# Nanobody mutants against a Phenylobacterium RNase H type-1 domain

The target is an RNase H type-1 domain-containing protein from Phenylobacterium.

Target sequence: MSKTTRIWTQSSYHPAFKCGGWAYVRDDASGVSGQAGGDRYTTPVRMALTGLITALKEAPKGAVAIHTDNAEVVRVGAMLAKGLQPQGDEAPEDDLDLWAQLAAALPGRPATFARSGPDPKTPNAFAGAWADLARDKANAKGVFSSAIPKPNLAKVAGL

Starting nanobody, numbered sequentially rather than by an antibody scheme: DVQLVESGGGLVHPGGSLRLSCAASGRTFSISVMGWFRQAPGKDREFVAAILLSIGFTYYADSVQGRFTISRDNDKNSVYLQMNSLKPEDTAVYYCAATTKTSISRSSDYWAYWGRGTQVTVSS

Computed backbone of the complex, before any changes:
Amino acid sequence: MSKTTRIWTQSSYHPAFKCGGWAYVRDDASGVSGQAGGDRYTTPVRMALTGLITALKEAPKGAVAIHTDNAEVVRVGAMLAKGLQPQGDEAPEDDLDLWAQLAAALPGRPATFARSGPDPKTPNAFAGAWADLARDKANAKGVFSSAIPKPNLAKVAGL
Amino acid sequence: DVQLVESGGGLVHPGGSLRLSCAASGRTFSISVMGWFRQAPGKDREFVAAILLSIGFTYYADSVQGRFTISRDNDKNSVYLQMNSLKPEDTAVYYCAATTKTSISRSSDYWAYWGRGTQVTVSS
């Protein structure tokens, strides 16, 4: 019996500098892992999608439960997970390259999307803090990604 | 600045094929995405296909997925649209478009540069 992989992902964006960060915490059969990364000259939606796509590409096969505070990712992601395509004015008009990559990462696995709340004792809050740090690092250094160190992951609340 | 010139349009029977070409000239180093839109009489211009020039990632409208293929030749600053299994509803003026932005959008306002268009007519 496979353990359902759980993913909490968060992004952060500085509108004045147009830089952003993303981070995720993933809990799967191999334990807890995470990554953070960022970019310059980006958008909030691009950061949210990049983090989630990265988490999914590295996840083991099987069911996933995805948590994020991004309402559009929850709404559109849930449709994509059911094999549906958003239509009309509900369809994303921009960032179609990343939406297509998310859609490609979902087939062959049951996936659920849930919108995370503001509770500070959650893996989502941990990911949010790391996304903020990644945003600031990307402002200085440009595009990057890196693993979240194991000692930091040991402190994640709400697992 | 940037000019886009389409070619390859014409008249074809249903089930047939056409290949459109778009050559870019001018300040082409700044272009990140090229693509195709089309406009049938009495309808709004609609997105058909796009390609990210740097990595070759392609994206298609649902109505053409599996029938149309976009490709690039960066040495010639050109993109191509291979249109197979053509249907009467594919009849339209096809426009090449380009943008300096690094993301694909179906919104025509997102795209800075446009060609004059080439007519494709699918009729028995």

Every structure and every effect on binding described here is a computational prediction, not an experimental measurement.

## Mutant 1: T102D

T102D, in the nanobody's CDR3, is expected to enhance affinity over the starting design. Thr102 only grazes the target's Arg46, and Asp102 does the same, so the contacts don't account for the gain. A negative charge near an arginine could help, as could dropping threonine's branched side chain, but no salt bridge appears. This mutant becomes the running best.

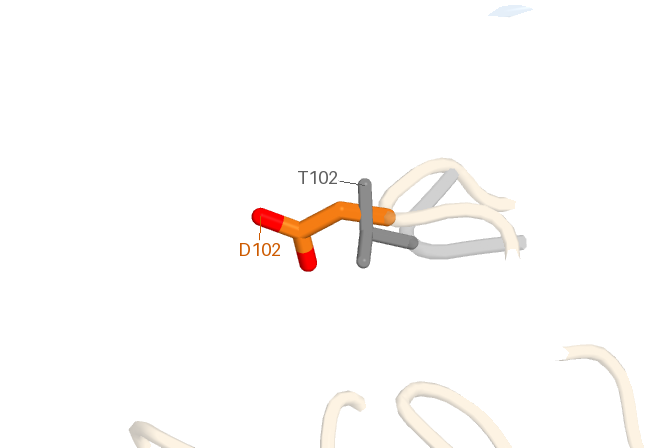
T102D in close-up, with the old side chain gray and the new one orange; target residues, blue in these views, are too distant to be drawn here. These views use one predicted model apiece and draw its polar contacts as dashes; only those that persist from model to model count as bonds in the text.

## Mutant 2: I104N

With I104N in CDR3, the modelled interaction gets much weaker. Ile104 makes backbone-to-backbone hydrogen bonds with the target's Asp95 and Leu96, and its backbone also bonds to Asp97. It packs against Leu96 and Asp97 too, where a target loop runs into a helix.

The asparagine mutant can't be placed reliably on the target, so its contacts can't be read. A polar amide is probably a poor substitute for hydrocarbon beside Leu96. Ile104 stays.

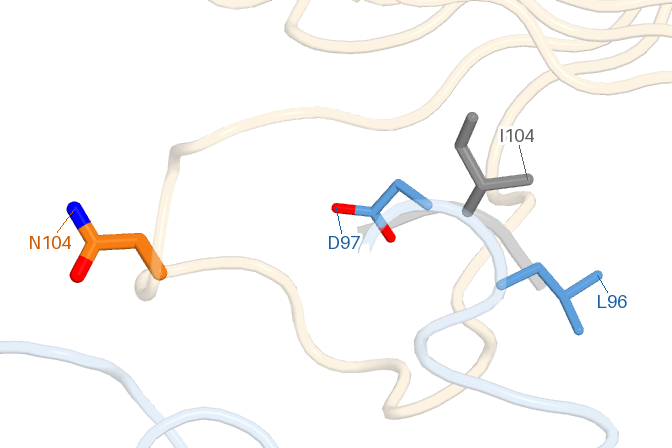
I104N laid onto the earlier design's pose, beside target Leu96 and Asp97.

## Mutant 3: S105Y

S105Y, one step along CDR3, is predicted to destabilize the complex severely. Ser105 sits against the target's Asp94 and hydrogen-bonds both to it and to the backbone of Glu93. With tyrosine, the model can't place the nanobody with confidence. Both residues have a hydroxyl, but tyrosine holds it at the far end of a large ring, which likely fits badly so close to the target loop. Serine is kept.

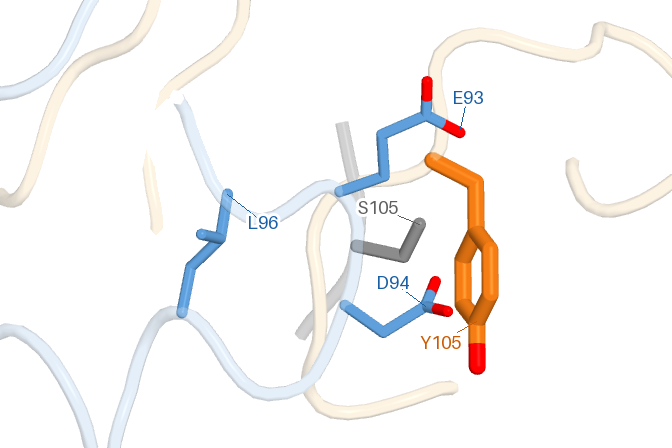
S105Y with target Glu93, Asp94 and Leu96.

## Mutant 4: I104P

A large drop in affinity is expected from I104P. No trustworthy pose emerges to compare with the packing and backbone bonds of Ile104. Proline lacks a backbone NH and restricts the chain's geometry, so it plausibly disrupts the pairing with the target's Asp95 to Asp97 stretch, besides removing isoleucine's shape. The running best is still the T102D design.

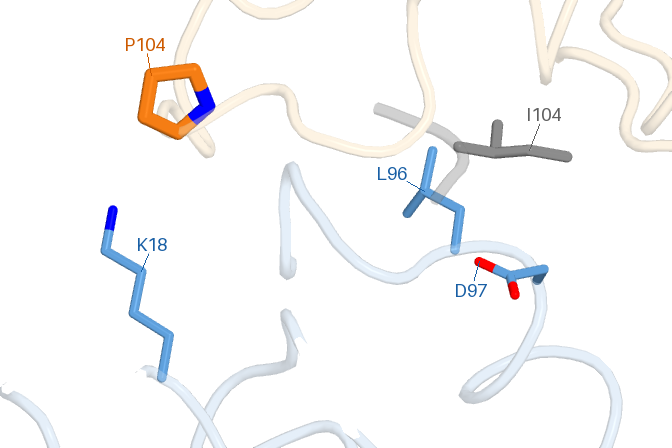
I104P superimposed on the earlier design's pose, with target Lys18, Leu96 and Asp97.

## Mutant 5: I104V

I104V is predicted to weaken binding greatly. Val104 keeps the backbone hydrogen bonds to the target's Asp95, Leu96 and Asp97, and still packs against Leu96 and Asp97, so the contacts offer no explanation. Valine is branched and hydrophobic like isoleucine but a carbon smaller, and it may fill the space less snugly. Touching the same residues need not mean touching them equally well. The change is dropped.

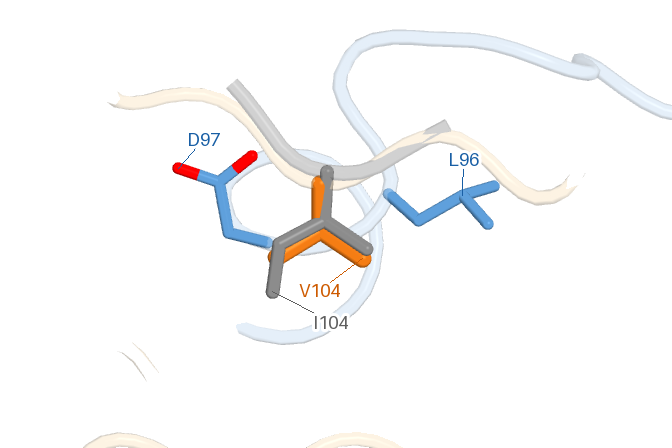
I104V next to target Leu96 and Asp97.

## Mutant 6: Y59N

In CDR2, Y59N makes the modelled interaction far weaker. Tyr59 lies against Leu96 and Ala100, a nonpolar patch on the target helix, and the asparagine version yields no dependable pose. An aromatic ring is well suited to covering such a patch, whereas a short polar side chain probably leaves it exposed. Tyr59 remains.

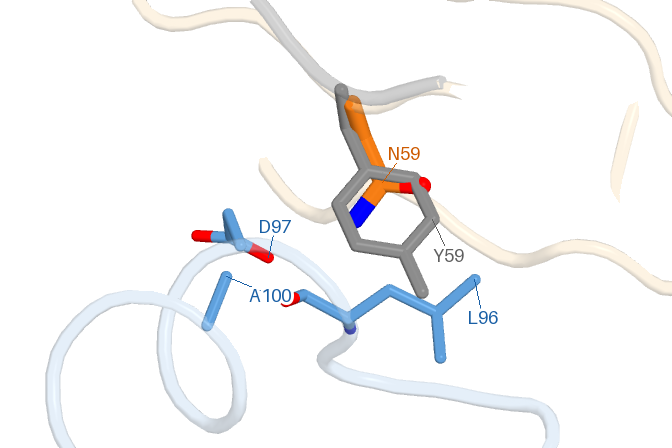
Y59N overlaid on the earlier design's pose, near target Leu96, Asp97 and Ala100.

## Mutant 7: S107R

The CDR3 change S107R is predicted to stabilize the complex. Ser107 hardly reaches the target's Glu93, while Arg107 packs against it and forms a salt bridge with Asp94. This target loop has Glu93, Asp94 and Asp95 in a row, so a long, positively charged side chain is a natural partner. The added reach and charge likely explain the gain. The running best now carries T102D and S107R.

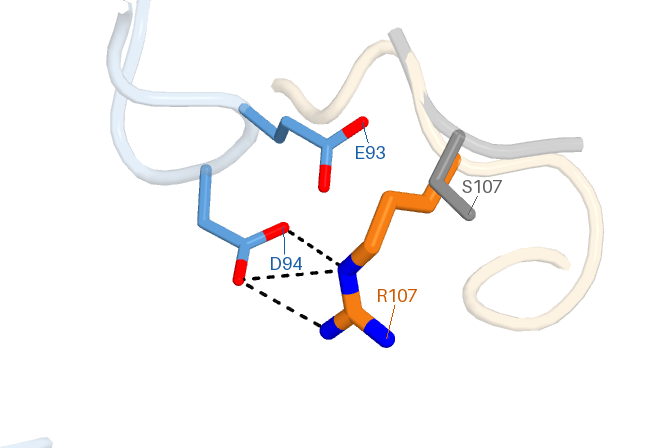
S107R alongside target Glu93 and Asp94.

## Mutant 8: R106I

R106I, also in CDR3, is expected to reduce affinity. Arg106 packs against the target's Glu93 and Leu96, pairs backbone to backbone with Glu93, and hydrogen-bonds to the backbone of Pro92. Ile106 preserves the packing and the backbone pairing but loses the bond to Pro92, as its side chain has no hydrogen-bond donor.

That loss, perhaps together with the removal of positive charge near an acidic loop, is the likely cost. Arginine is retained.

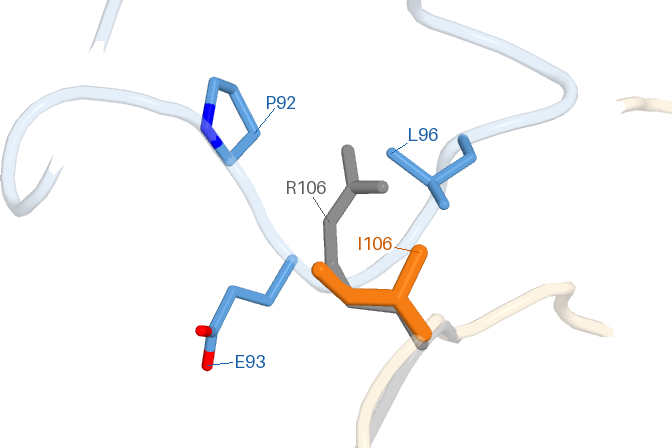
R106I with target Pro92, Glu93 and Leu96.

## Mutant 9: F57W

The CDR2 change F57W is predicted to weaken binding sharply. Phe57 rests on Asp97 and Gln101 of the target helix. Trp57 still meets Asp97 but trades Gln101 for Ala100. Over in CDR3, the nanobody's Ser103 also loses its hydrogen bonds to the target's Arg46 and Asp95.

The larger ring may shift how the nanobody sits, although it is unclear which of these differences matters most. Phe57 stays in the running best.

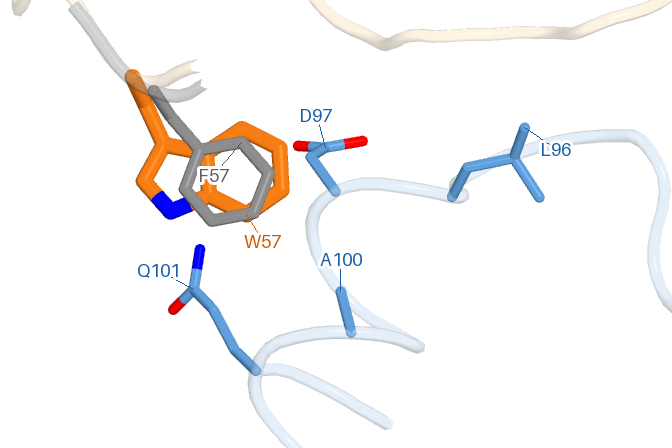
F57W against target Leu96, Asp97, Ala100 and Gln101.

## Mutant 10: I104R

I104R is predicted to destabilize the complex heavily. The close fit of Ile104 against the target's Leu96 and Asp97 gives way to a model with no convincing pose. Asp95 and Asp97 might look like partners for arginine, but isoleucine meets them through backbone bonds and packing. A long, charged side chain probably can't reproduce that fit, and the change is discarded.

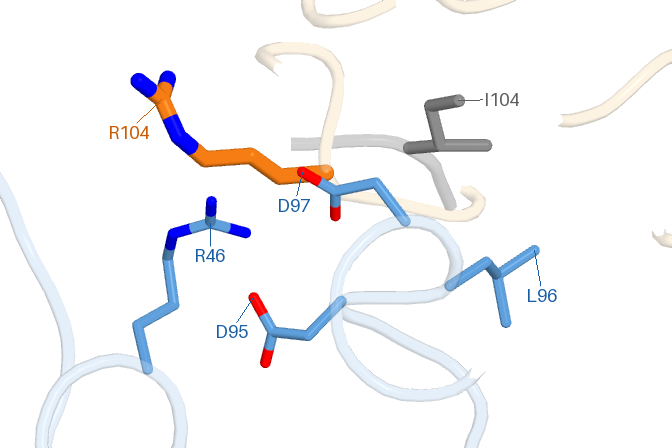
I104R among target Arg46, Asp95, Leu96 and Asp97.

## Mutant 11: I104Y

Under I104Y, the modelled interaction gets much weaker. Here too the nanobody's placement is too uncertain to show what becomes of the contacts with the target's Asp95, Leu96 and Asp97. Since the smaller valine and the bulkier tyrosine both fare badly, the site seems to select for isoleucine's particular size and shape, beyond simple hydrophobic surface. Isoleucine is kept.

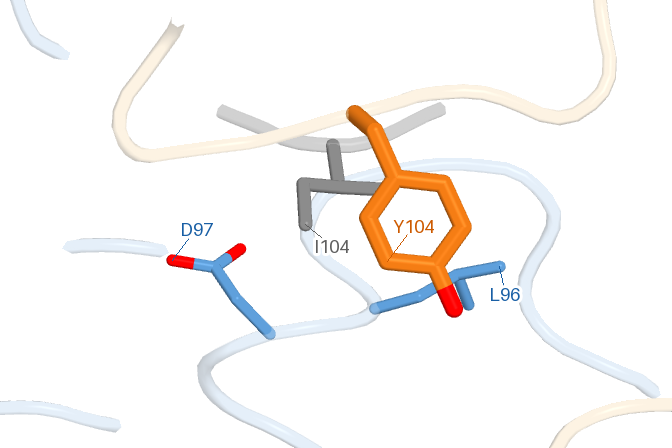
I104Y beside target Leu96 and Asp97.

## Mutant 12: S105T

S105T is expected to reduce affinity by a wide margin. Like serine, Thr105 hydrogen-bonds to the target's Asp94 and the Glu93 backbone, and packs against Asp94. The nanobody's Phe57 even picks up a contact with target Ala100.

Nothing in these contacts explains the drop. Taken with the tyrosine result, it suggests that there is little spare room here, even for a methyl group. Ser105 stays.

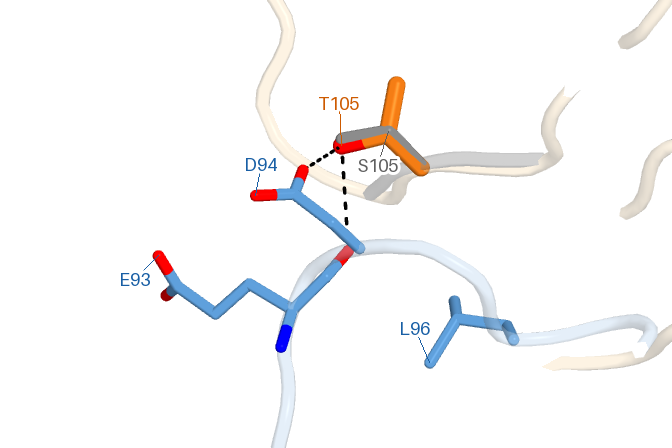
S105T with target Glu93, Asp94 and Leu96.

## Mutant 13: D102S

D102S leaves the predicted affinity essentially unchanged. In the current running best, Asp102 hydrogen-bonds through its backbone to the target's Arg46, and Ser102 does likewise, as a backbone bond needs no particular side chain.

The negative charge therefore looks dispensable in this background. The earlier gain may owe more to removing threonine's branch, which neither aspartate nor serine has next to the backbone. The running best keeps Asp102.

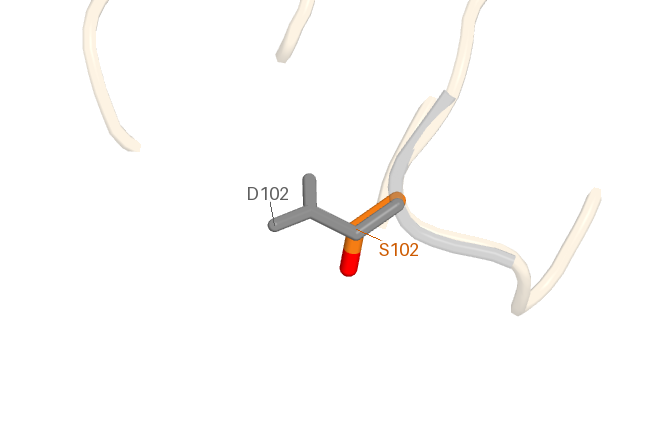
D102S, with no target residue near enough to be drawn.

## Mutant 14: S103G

S103G, in CDR3, is predicted to strengthen binding. Ser103 packs against the target's Arg46 and hydrogen-bonds to Arg46 and Asp95, including the Asp95 backbone. Gly103 merely brushes Arg46 and Asp97. The nanobody's Asp102 also loses its backbone bond to Arg46 and ends up near the like-charged Asp39 of the target.

These contacts would point to a loss, so they don't explain the result. One possibility is that glycine, with no side chain and more backbone freedom, lets neighboring Ile104 settle more comfortably. The change joins T102D and S107R in the running best.

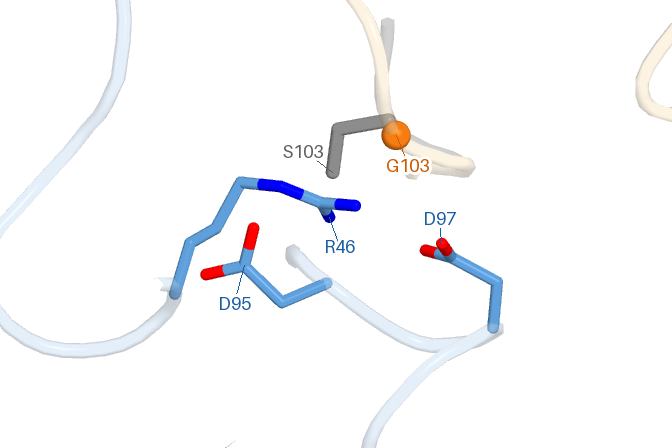
S103G near target Arg46, Asp95 and Asp97.

## Mutant 15: I104P

I104P, now made next to Gly103, is predicted to weaken binding drastically. Ile104 still packs against the target's Leu96 and Asp97 and keeps its backbone bonds in this background, while proline again leaves the pose unresolved. A flexible neighbor apparently can't make up for the missing NH and altered shape. The change is not carried forward.

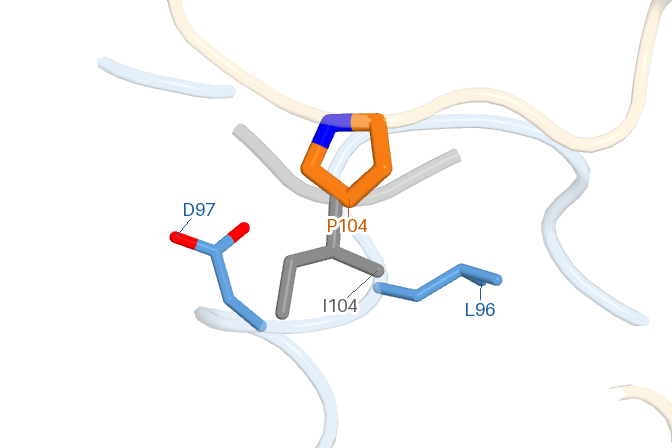
I104P with target Leu96 and Asp97.

## The resulting design

The best design overall combines T102D, S103G and S107R. It is expected to have much higher affinity than the starting nanobody, and its interface is modelled with confidence.

Final sequence: DVQLVESGGGLVHPGGSLRLSCAASGRTFSISVMGWFRQAPGKDREFVAAILLSIGFTYYADSVQGRFTISRDNDKNSVYLQMNSLKPEDTAVYYCAATTKDGISRRSDYWAYWGRGTQVTVSS

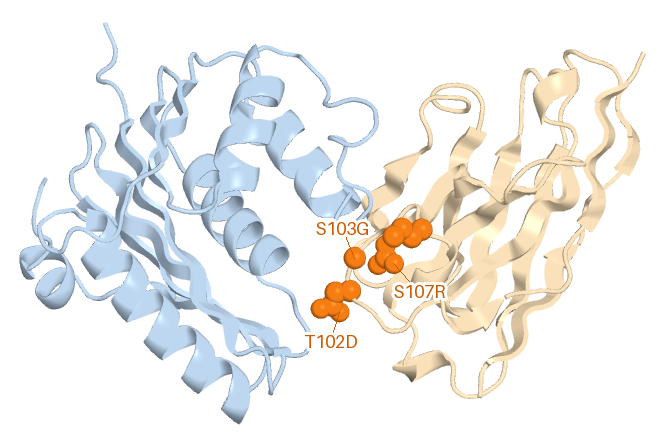
The whole final complex, with the target pale blue, the nanobody pale orange and the side chains that differ from the start as orange spheres.

## What this target wants from a binder

The predictions favor a CDR3 that follows the target from Pro92 to Asp97, making backbone hydrogen bonds along the way. Nanobody position 104 prefers isoleucine over every replacement tried, and 105 prefers a small serine that bonds to Glu93 and Asp94. Arginine suits both 106, where it reaches the Pro92 backbone, and 107, where it forms a salt bridge with Asp94.

CDR2 covers the adjoining target helix, with Tyr59 on Leu96 and Ala100 and Phe57 on Asp97 and Gln101. The nanobody's Leu52 also packs against Asp97 in the final model, though it is never varied. At the edge of the interface, the models favor glycine at 103 and accept aspartate or serine at 102.

The predictions argue against adding bulk at 57 or 105, swapping the ring at 59 for a short polar group, or making 106 purely hydrophobic. Even conservative changes such as I104V and S105T are expected to cost a great deal of affinity, while the predicted gains come from positions flanking the 104 to 106 core.